User: How does this minibinder sit on its target, RNA polymerase subunit sigma-24 from Planctomycetota?

Target: MESADRKDIAACLNGDKNSYANLVRRYEKQITKLMWRFSRDPRVCEELVQEVFVEAYLSLSSYRGEAPFLHWMRRIGSRVGYRFWKQQAKAKSTVPLADFDAIETEAVDKVDPSVAAEILHSLLAQLPRADRLVLMLMYFEKCSTKQIAEQMGWSRAVVKMRAFRARRKLKTIAERENLWEKLGWIH

Starting binder: MTREEIRELYRDIRKKDFGSDPKDDLFLEFENDKELFEDFEDILKKLDRRFKGKDDDLDDDLDD

Computed backbone of the complex, before any changes:
């Protein structure tokens, strides 16, 4: 896979556009999983995936092979997703308010993963977008503070501050809404 | 290539190579709600342990 990536990338850089199809086929599923974290609207998610592959093509000559190509692609995806969140805020759409009371308590023992995912998306949406991004990169993509700083063009101090604030805010919201109990994670 | 040309390339790749409505393919592959919940569950469990006073978990310093 990694040697196949190098061949396809080199072919693309030499003008063979058809070799890009190999990269799209190989990585589209994983990029789609990433972009689903930024939007649960299938049409928006599809548009975000398209933009990731557009940006990746435009940036292909800057891929140096220091990390697996998928990791490099995920960095682009995170930036595309963050840009989408910024654009969403400018359109004056309210951040969707989670209706935690709409979660019926009778579902505590058998929380449907789709319902839980919707609750978790709504919880994250209450955070400032940069704080939200830091949590997602740190816990979903397993990025270090250094990697997040490099990827987003932020100082490591800013990344640490945003991670700290994001965790504090999640704690406050989870306690206020009794979220642990609603998700069935009570001790 | 311009951005619009690359978008057309991507759309052509999707039509030729996958053969189905891209929206339906993306949606059908999303058992992602289960993976998303599991990933997020890890965050919430770590936060819960930290906030219940159990905390040998290291903070956000996962640097190299």
């Amino acid at each position: 896979m990694e040697s196949a990536d190098r061949k396809d990338i080199a072919a693309c850089l030499n003008g063979d556009k058809n070799s890009y199809a190999n990269l799209v086929r190989r990585y589209e599923k994983q990029i789609t999983k990433l972009m689903w974290r930024f939007s649960r609207d299938p049409r928006v998610c599809e548009e975000l995936v398209q933009e990731v592959f557009v940006e990746a093509y435009l940036s292909l000559s800057s891929y140096r092979g220091e990390a697996p190509f998928l990791h490099w692609m995920r960095r682009i995806g995170s930036r595309v997703g963050y840009r989408f969140w910024k654009q969403q805020a400018k359109a004056k759409s309210t951040v969707p308010l989670a209706d935690f009371d709409a979660i019926e308590t009778e579902a505590v023992d058998k929380v449907d993963p789709s319902v839980a995912a919707e609750i978790l998306h709504s919880l994250l949406a209450q955070l400032p977008r940069a704080d939200r991004l830091v949590l997602m990169l740190m816990y979903f993509e397993k990025c270090s503070t250094k990697q997040i700083a490099e990827q987003m063009g932020w100082s490591r101090a800013v990344v640490k501050m945003r991670a700290f604030r994001a965790r504090r805010k999640l704690k406050t919201i989870a306690e206020r809404e009794n979220l642990w109990e609603k998700l069935g994670w009570i001790h | 290539m311009t951005r619009e040309e690359i978008r057309e390339l991507y759309r052509d790749i999707r039509k030729k190579d996958f053969g189905s409505d891209p929206k339906d393919d993306l949606f059908l592959e999303f058992e992602n709600d289960k993976e998303l919940f599991e990933d997020f569950e890890d965050i919430l469990k770590k936060l819960d342990r930290r906030f219940k006073g159990k905390d040998d978990d290291l903070d956000d310093d996962l640097d190299d």

Reply: The binder's first helix lays Ile6, Leu9, Tyr10 and Ile13 across target Tyr20, Val24, Phe53 and Tyr57. Its third helix sets Leu36, Phe40, Ile43 and Leu44 against a second hydrophobic surface, including target Leu120, Phe140, Trp180 and Trp185. This design is the first baseline. All structures and binding effects here, however believable, are computed rather than measured.

User: What does L9I+D17K+D24P do?

Reply: It scores about level with the baseline, which stays. Binder Ile9 meets target Ala21 and Val24 instead of Lys17, Tyr20 and Tyr57. The new lysine pairs with target Glu28 and the proline touches target Pro42, but binder Tyr10 loses its hydrogen bond to Glu28.

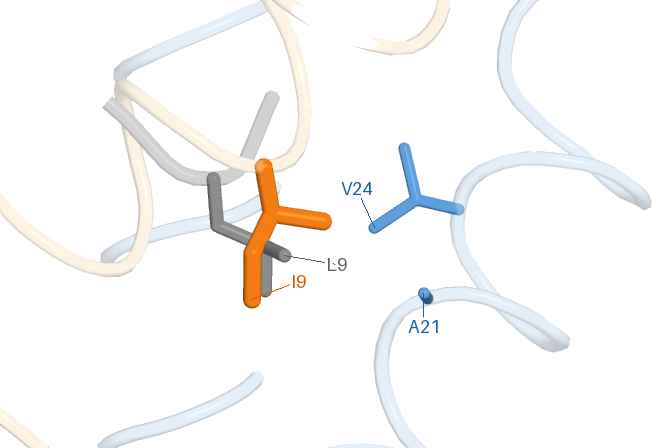
L9I beside target Ala21 and Val24, with the old side chain gray, the new one orange and target residues blue. Each close-up shows one of several predicted models, with close polar atoms joined by dashes; some don't hold up in repeat predictions, and the text doesn't count them.

User: And M1L+R7I+K23E+L36F?

Reply: Predicted binding is essentially unchanged. Binder Phe36 reaches further than leucine, adding target Leu120, His121 and Leu124, while Ile7 gives up arginine's salt bridge to target Glu51. Gain and loss may cancel.

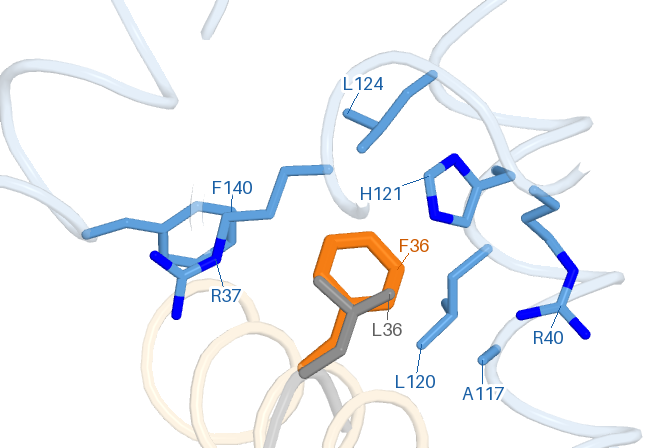
L36F among target Arg37, Leu120, His121 and Phe140.

User: What about L9A+L44K+D60E+L62I?

Reply: This mutant also ties with the baseline. In a shifted pose, binder Ala9 loses leucine's contacts and Ile62 finds target Lys160. Binder Lys44 still lies against target Trp180 and Trp185, perhaps through its long hydrocarbon stem.

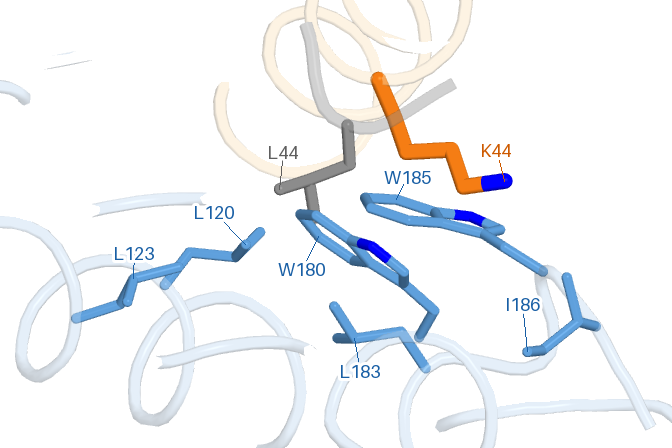
L44K near target Trp180 and Trp185.

User: How does R3Y+L9A+L44I+D48R fare?

Reply: It scores far below the baseline. The replaced residues include binder Arg3, which pairs with target Glu55, and Leu44 and Asp48, which touch target Trp180. The mutant cannot be placed reliably, so no new contacts explain the drop.

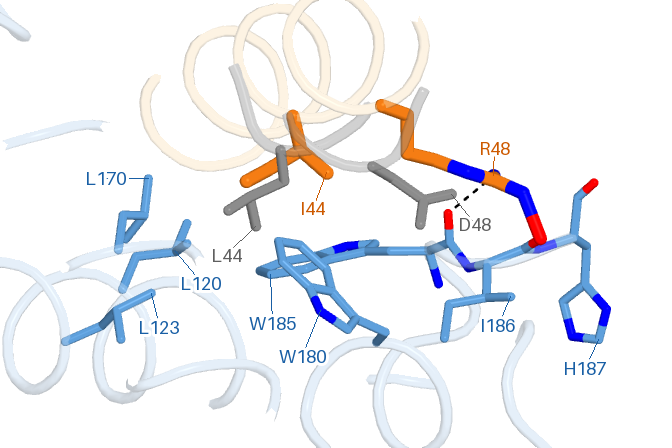
D48R and L44I with target Leu170, Trp180 and Trp185.

User: And K16E+D17K+D48Y+G53S?

Reply: This set is expected to help, and becomes the baseline. The pose shifts, and where binder Asp48 touches only target Trp180, Tyr48 covers Trp180, Trp185 and Ile186 and hydrogen-bonds to Trp185's backbone. An aromatic ring plausibly suits that hydrophobic patch. Binder Glu16 and Lys17 gain salt bridges to target Arg25 and Glu28, respectively. No edit can take sole credit.

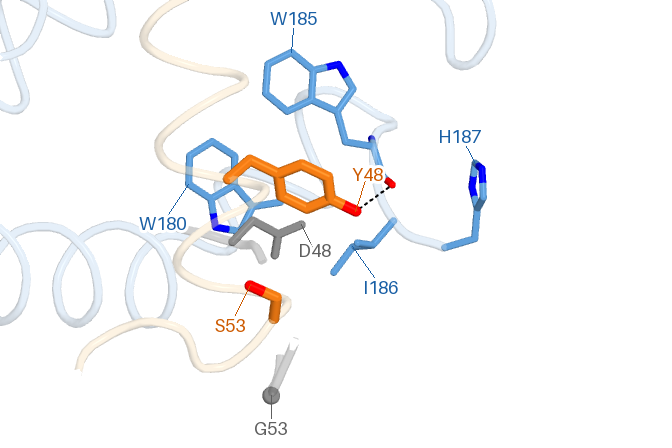
D48Y and G53S with target Trp180, Trp185 and Ile186.

User: What does L9I+D39H+K45I+D60E do?

Reply: By the model, it is less likely to bind. Binder His39 loses aspartate's salt bridges to target Lys33 and Arg37, and Glu60 loses the one to target Arg167, despite keeping its charge. Those losses may contribute, though the pose also moves.

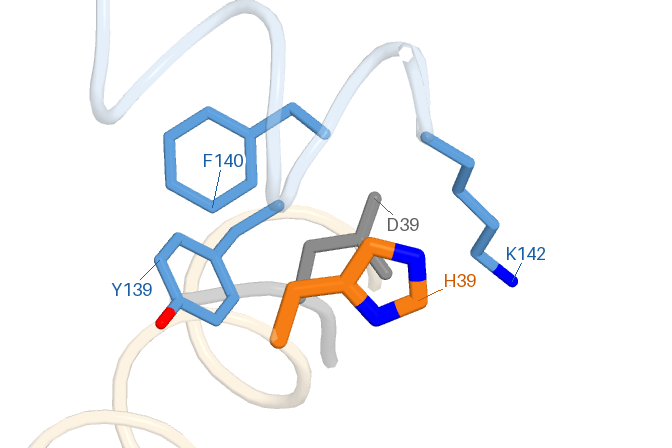
D39H beside target Tyr139, Phe140 and Lys142.

User: What about R7K alone?

Reply: The score hardly moves, and arginine stays. Binder Lys7 rests against target Gln50 and Val54 without arginine's bridge to Glu51, suggesting that this bridge is dispensable.

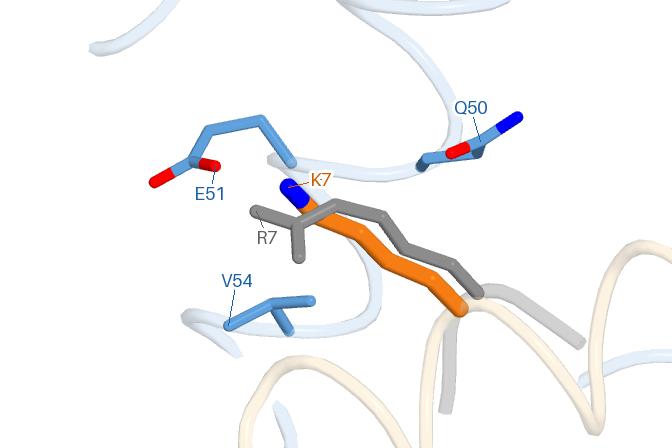
R7K near target Gln50, Glu51 and Val54.

User: And F37P+L44M+F51Y?

Reply: These edits are expected to hurt. Binder Pro37 loses phenylalanine's contacts with target Trp36 and Ser114, and proline may distort the helix. Binder Met44 trades target Ala116, Ile119 and Leu120 for Leu123 and Trp180, while binder Tyr51 leaves target Arg167, Leu170 and Lys171.

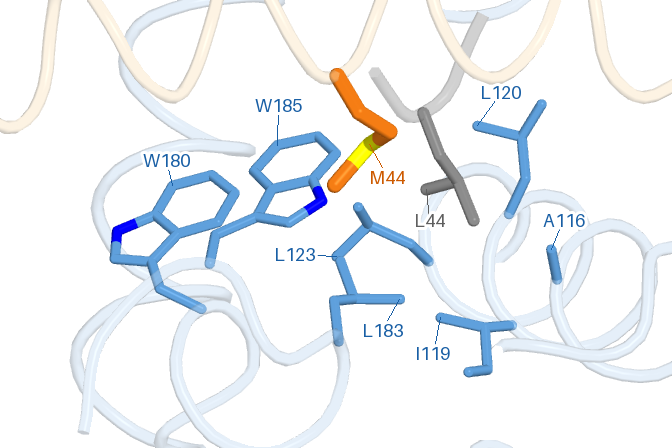
L44M among target Leu120, Leu123, Trp180 and Trp185.

User: How does E5Q+R7H+Y48M compare?

Reply: It scores on a par with the baseline and is not kept. Binder Met48 lacks tyrosine's hydrogen bond to target Trp185, but still touches both target tryptophans and adds Ala174 and Leu179. A flexible hydrophobic chain can apparently stand in for the ring.

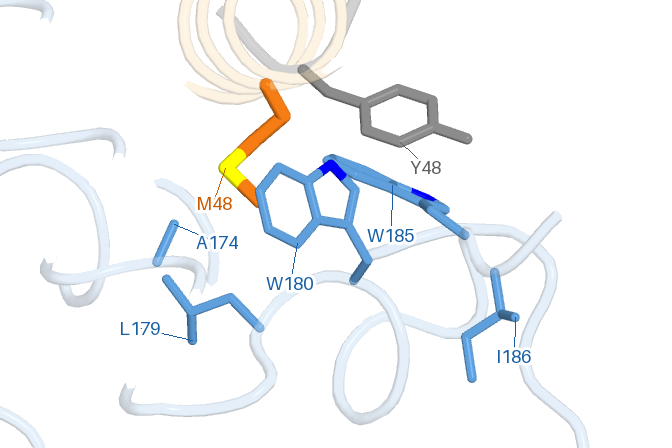
Y48M among target Ala174, Leu179, Trp180 and Trp185.

User: What about R11H+I13D+K45L+D59W?

Reply: The mutant scores below the baseline. Binder Asp13 loses isoleucine's packing against target Ala21 and Val24 and brings negative charge near Glu28, a likely penalty. Binder His11 drops a hydrogen bond to target Gln50. Binder Trp59 gains target Lys160 and Phe164, without rescuing the set.

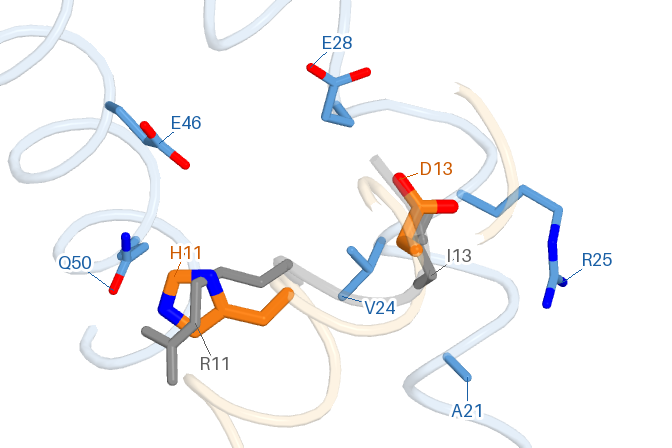
I13D and R11H with target Ala21, Val24, Glu28 and Gln50.

User: And R3P+L28T+F30K+R50A?

Reply: By the model, it is about as likely to bind as the baseline, which stays. Binder Pro3 loses salt bridges to target Glu51 and Glu55, and binder Lys30 loses packing against target Thr32, Trp36 and Cys45. Removing binder Arg50 from beside target Arg167 may compensate by easing repulsion.

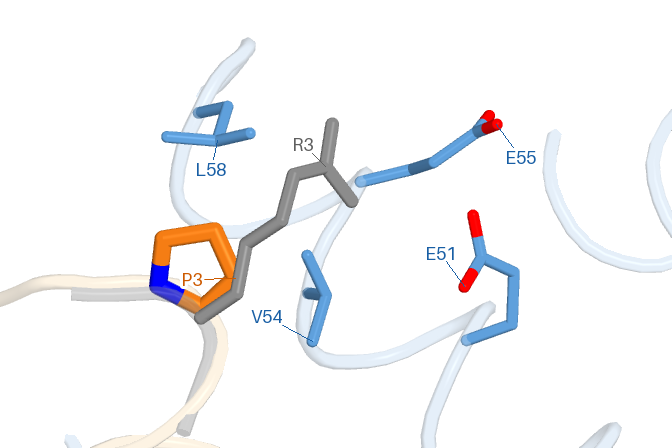
R3P near target Glu51, Val54, Glu55 and Leu58.

User: What does P22Y do?

Reply: It scores above the baseline and is carried forward. Binder Pro22 only grazes target Glu46, whereas tyrosine lies against it and forms a hydrogen bond. Binder Arg14 also gains a bridge to Glu46, and binder Leu26 and Phe27 meet target Arg43. The gain belongs to this edit, possibly in part through those neighbors.

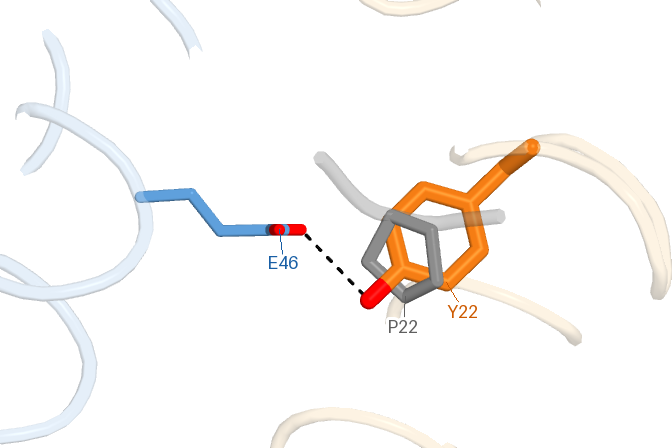
P22Y beside target Glu46.

User: How about Y10I+E16R+D60P?

Reply: This combination is expected to hurt badly. Binder Ile10 keeps target Gln50 and Phe53 but loses Glu46 and Val49. Binder Arg16 faces target Arg25 with a like charge in place of a salt bridge, and binder Pro60 cannot pair with target Arg167. Any of these could matter.

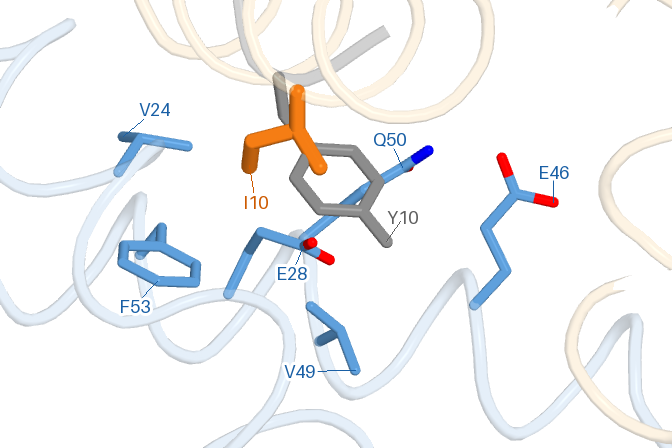
Y10I among target Glu46, Val49, Gln50 and Phe53.

User: And R3H+Y10L+I13V+D60Y?

Reply: It scores far below the baseline. The binder's smaller Leu10 and Val13 lose target Glu46 and Ala21, respectively, while its His3 and Tyr60 forfeit bridges to target Glu51 and Arg167. Positions 10 and 60 again change together, so their effects cannot be separated.

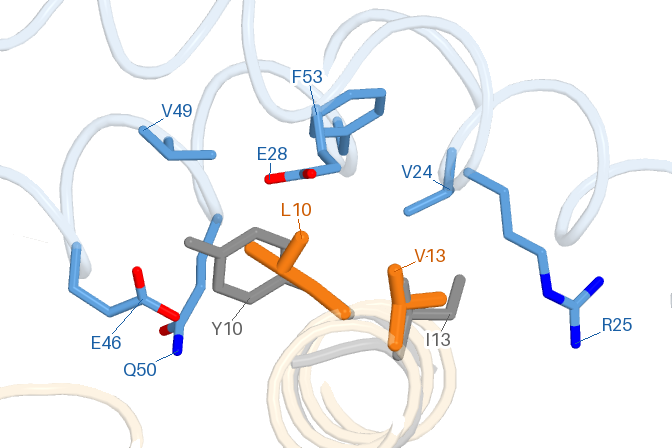
Y10L and I13V with target Val24, Arg25, Glu46 and Phe53.

User: What about R7Y+E35D+L44Y+D64W?

Reply: The model makes it much less likely to bind. Binder Tyr44 leaves target Ala116, Ile119 and Leu120 for Trp180 and Leu183, perhaps being too bulky for leucine's place. The binder's shorter Asp35 loses the bridge to target Lys29, and its Tyr7 loses that to target Glu51.

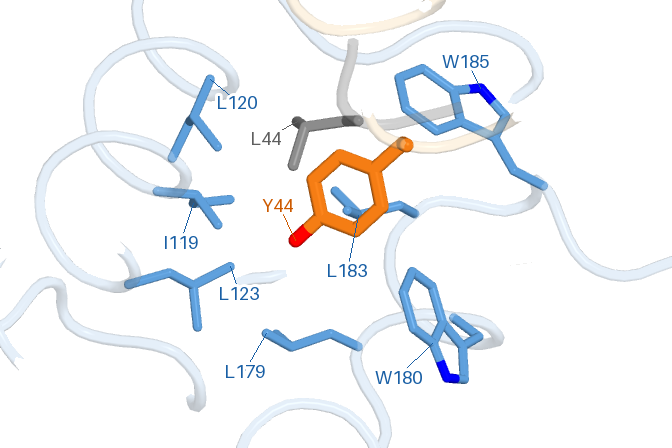
L44Y among target Ile119, Leu120, Trp180 and Leu183.

User: And E5R+Y22D+E41H+D64S?

Reply: This mutant scores below the baseline. Binder Asp22 loses tyrosine's hold on target Glu46, which an acid would tend to repel. Binder Arg5 gives up a salt bridge to target Lys17, and binder His41 touches target Ala116 instead of Val111.

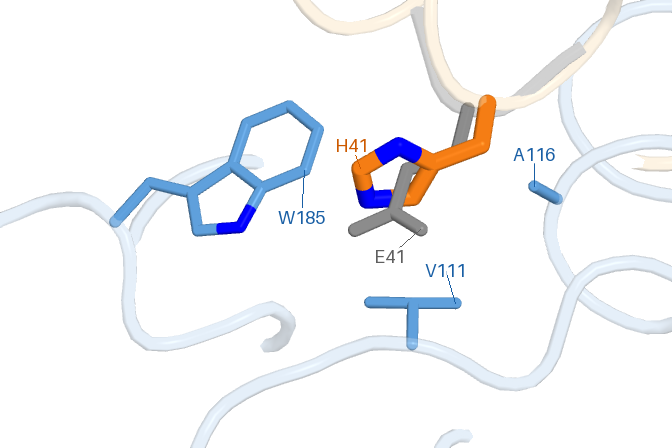
E41H near target Val111, Ala116 and Trp185.

User: How does E29I+D56F+D61F fare?

Reply: It is more likely to bind, by the model, and becomes the baseline. Binder Phe56 exchanges aspartate's bridge to target Lys171 for packing along Arg167, Arg168 and Lys171, whose long, positive side chains can suit an aromatic ring. Binder Ile29 and Phe61 make no stable contacts, and position 61 loses bonds to target Thr145 and Arg156. The new packing is a plausible but unisolated cause.

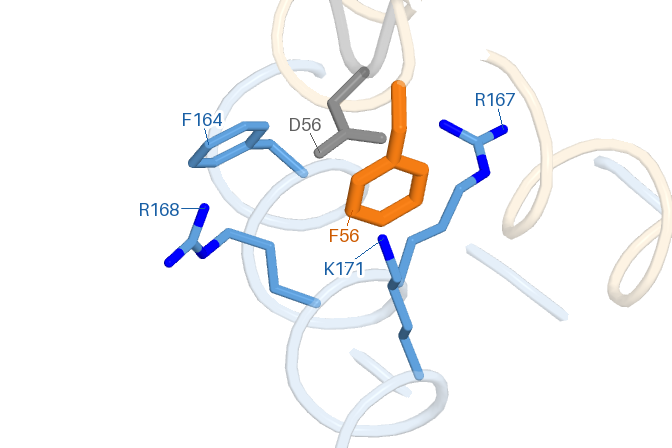
D56F beside target Phe164, Arg167, Arg168 and Lys171.

User: What about Y10R+E35Q+D39E+F51S?

Reply: It is expected to hurt greatly. The pose shifts, and although binder Arg10 gains bridges to target Glu28 and Glu46, binder Ser51 loses phenylalanine's packing against target Arg167, Leu170 and Trp180. Binder Gln35 loses the bridge to target Lys29, and binder Glu39 switches from target Lys33 to Arg37. New charge pairs apparently cannot cover the losses.

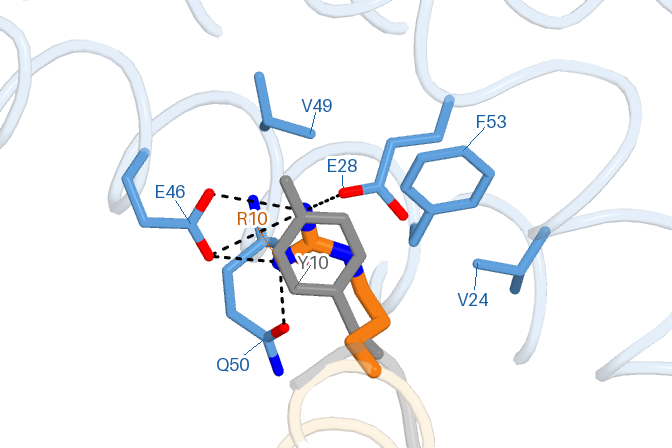
Y10R among target Glu28, Glu46, Gln50 and Phe53.

User: Which design comes out best, and what does this target want?

Reply: The best carries K16E+D17K+D48Y+G53S, P22Y and E29I+D56F+D61F, and scores far above the start in predicted binding.

Its sequence: MTREEIRELYRDIRKEKFGSDYKDDLFLIFENDKELFEDFEDILKKLYRRFKSKDFDLDDFLDD

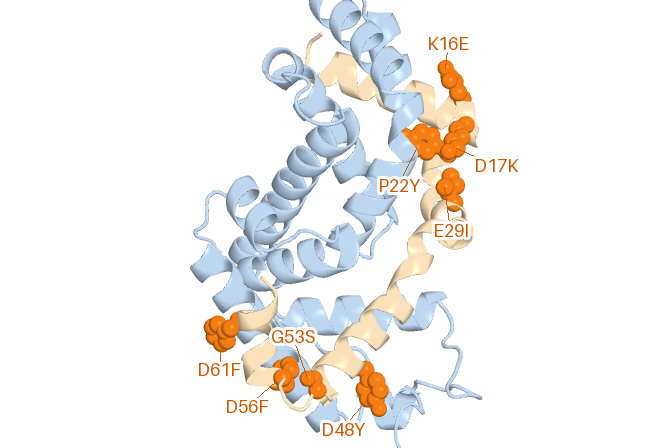
The final complex, with the target pale blue, the binder pale orange and side chains that differ from the start as orange spheres.

The predictions favor two largely hydrophobic binder faces. Ile6, Tyr10 and Ile13 cover the target surface around Val24, Phe53 and Tyr57, while binder Phe37, Phe40, Leu44 and Phe51 span target Trp36, Leu120 and Trp180. Tyrosine at binder position 22, against target Glu46, is the only gain isolated to one edit. Combined edits support a large hydrophobic residue at 48 and possibly an aromatic at 56.

Around these faces, the predictions favor acids at binder positions 16, 35, 39 and 60, facing target Arg25, Lys29, Lys33 and Arg167. Binder positions 7 and 9 appear tolerant. Judging from combined edits, they disfavor replacing binder Tyr10, shrinking Phe51, putting proline at 37 or tyrosine at 44, and placing like charges beside target Arg25 or Glu28.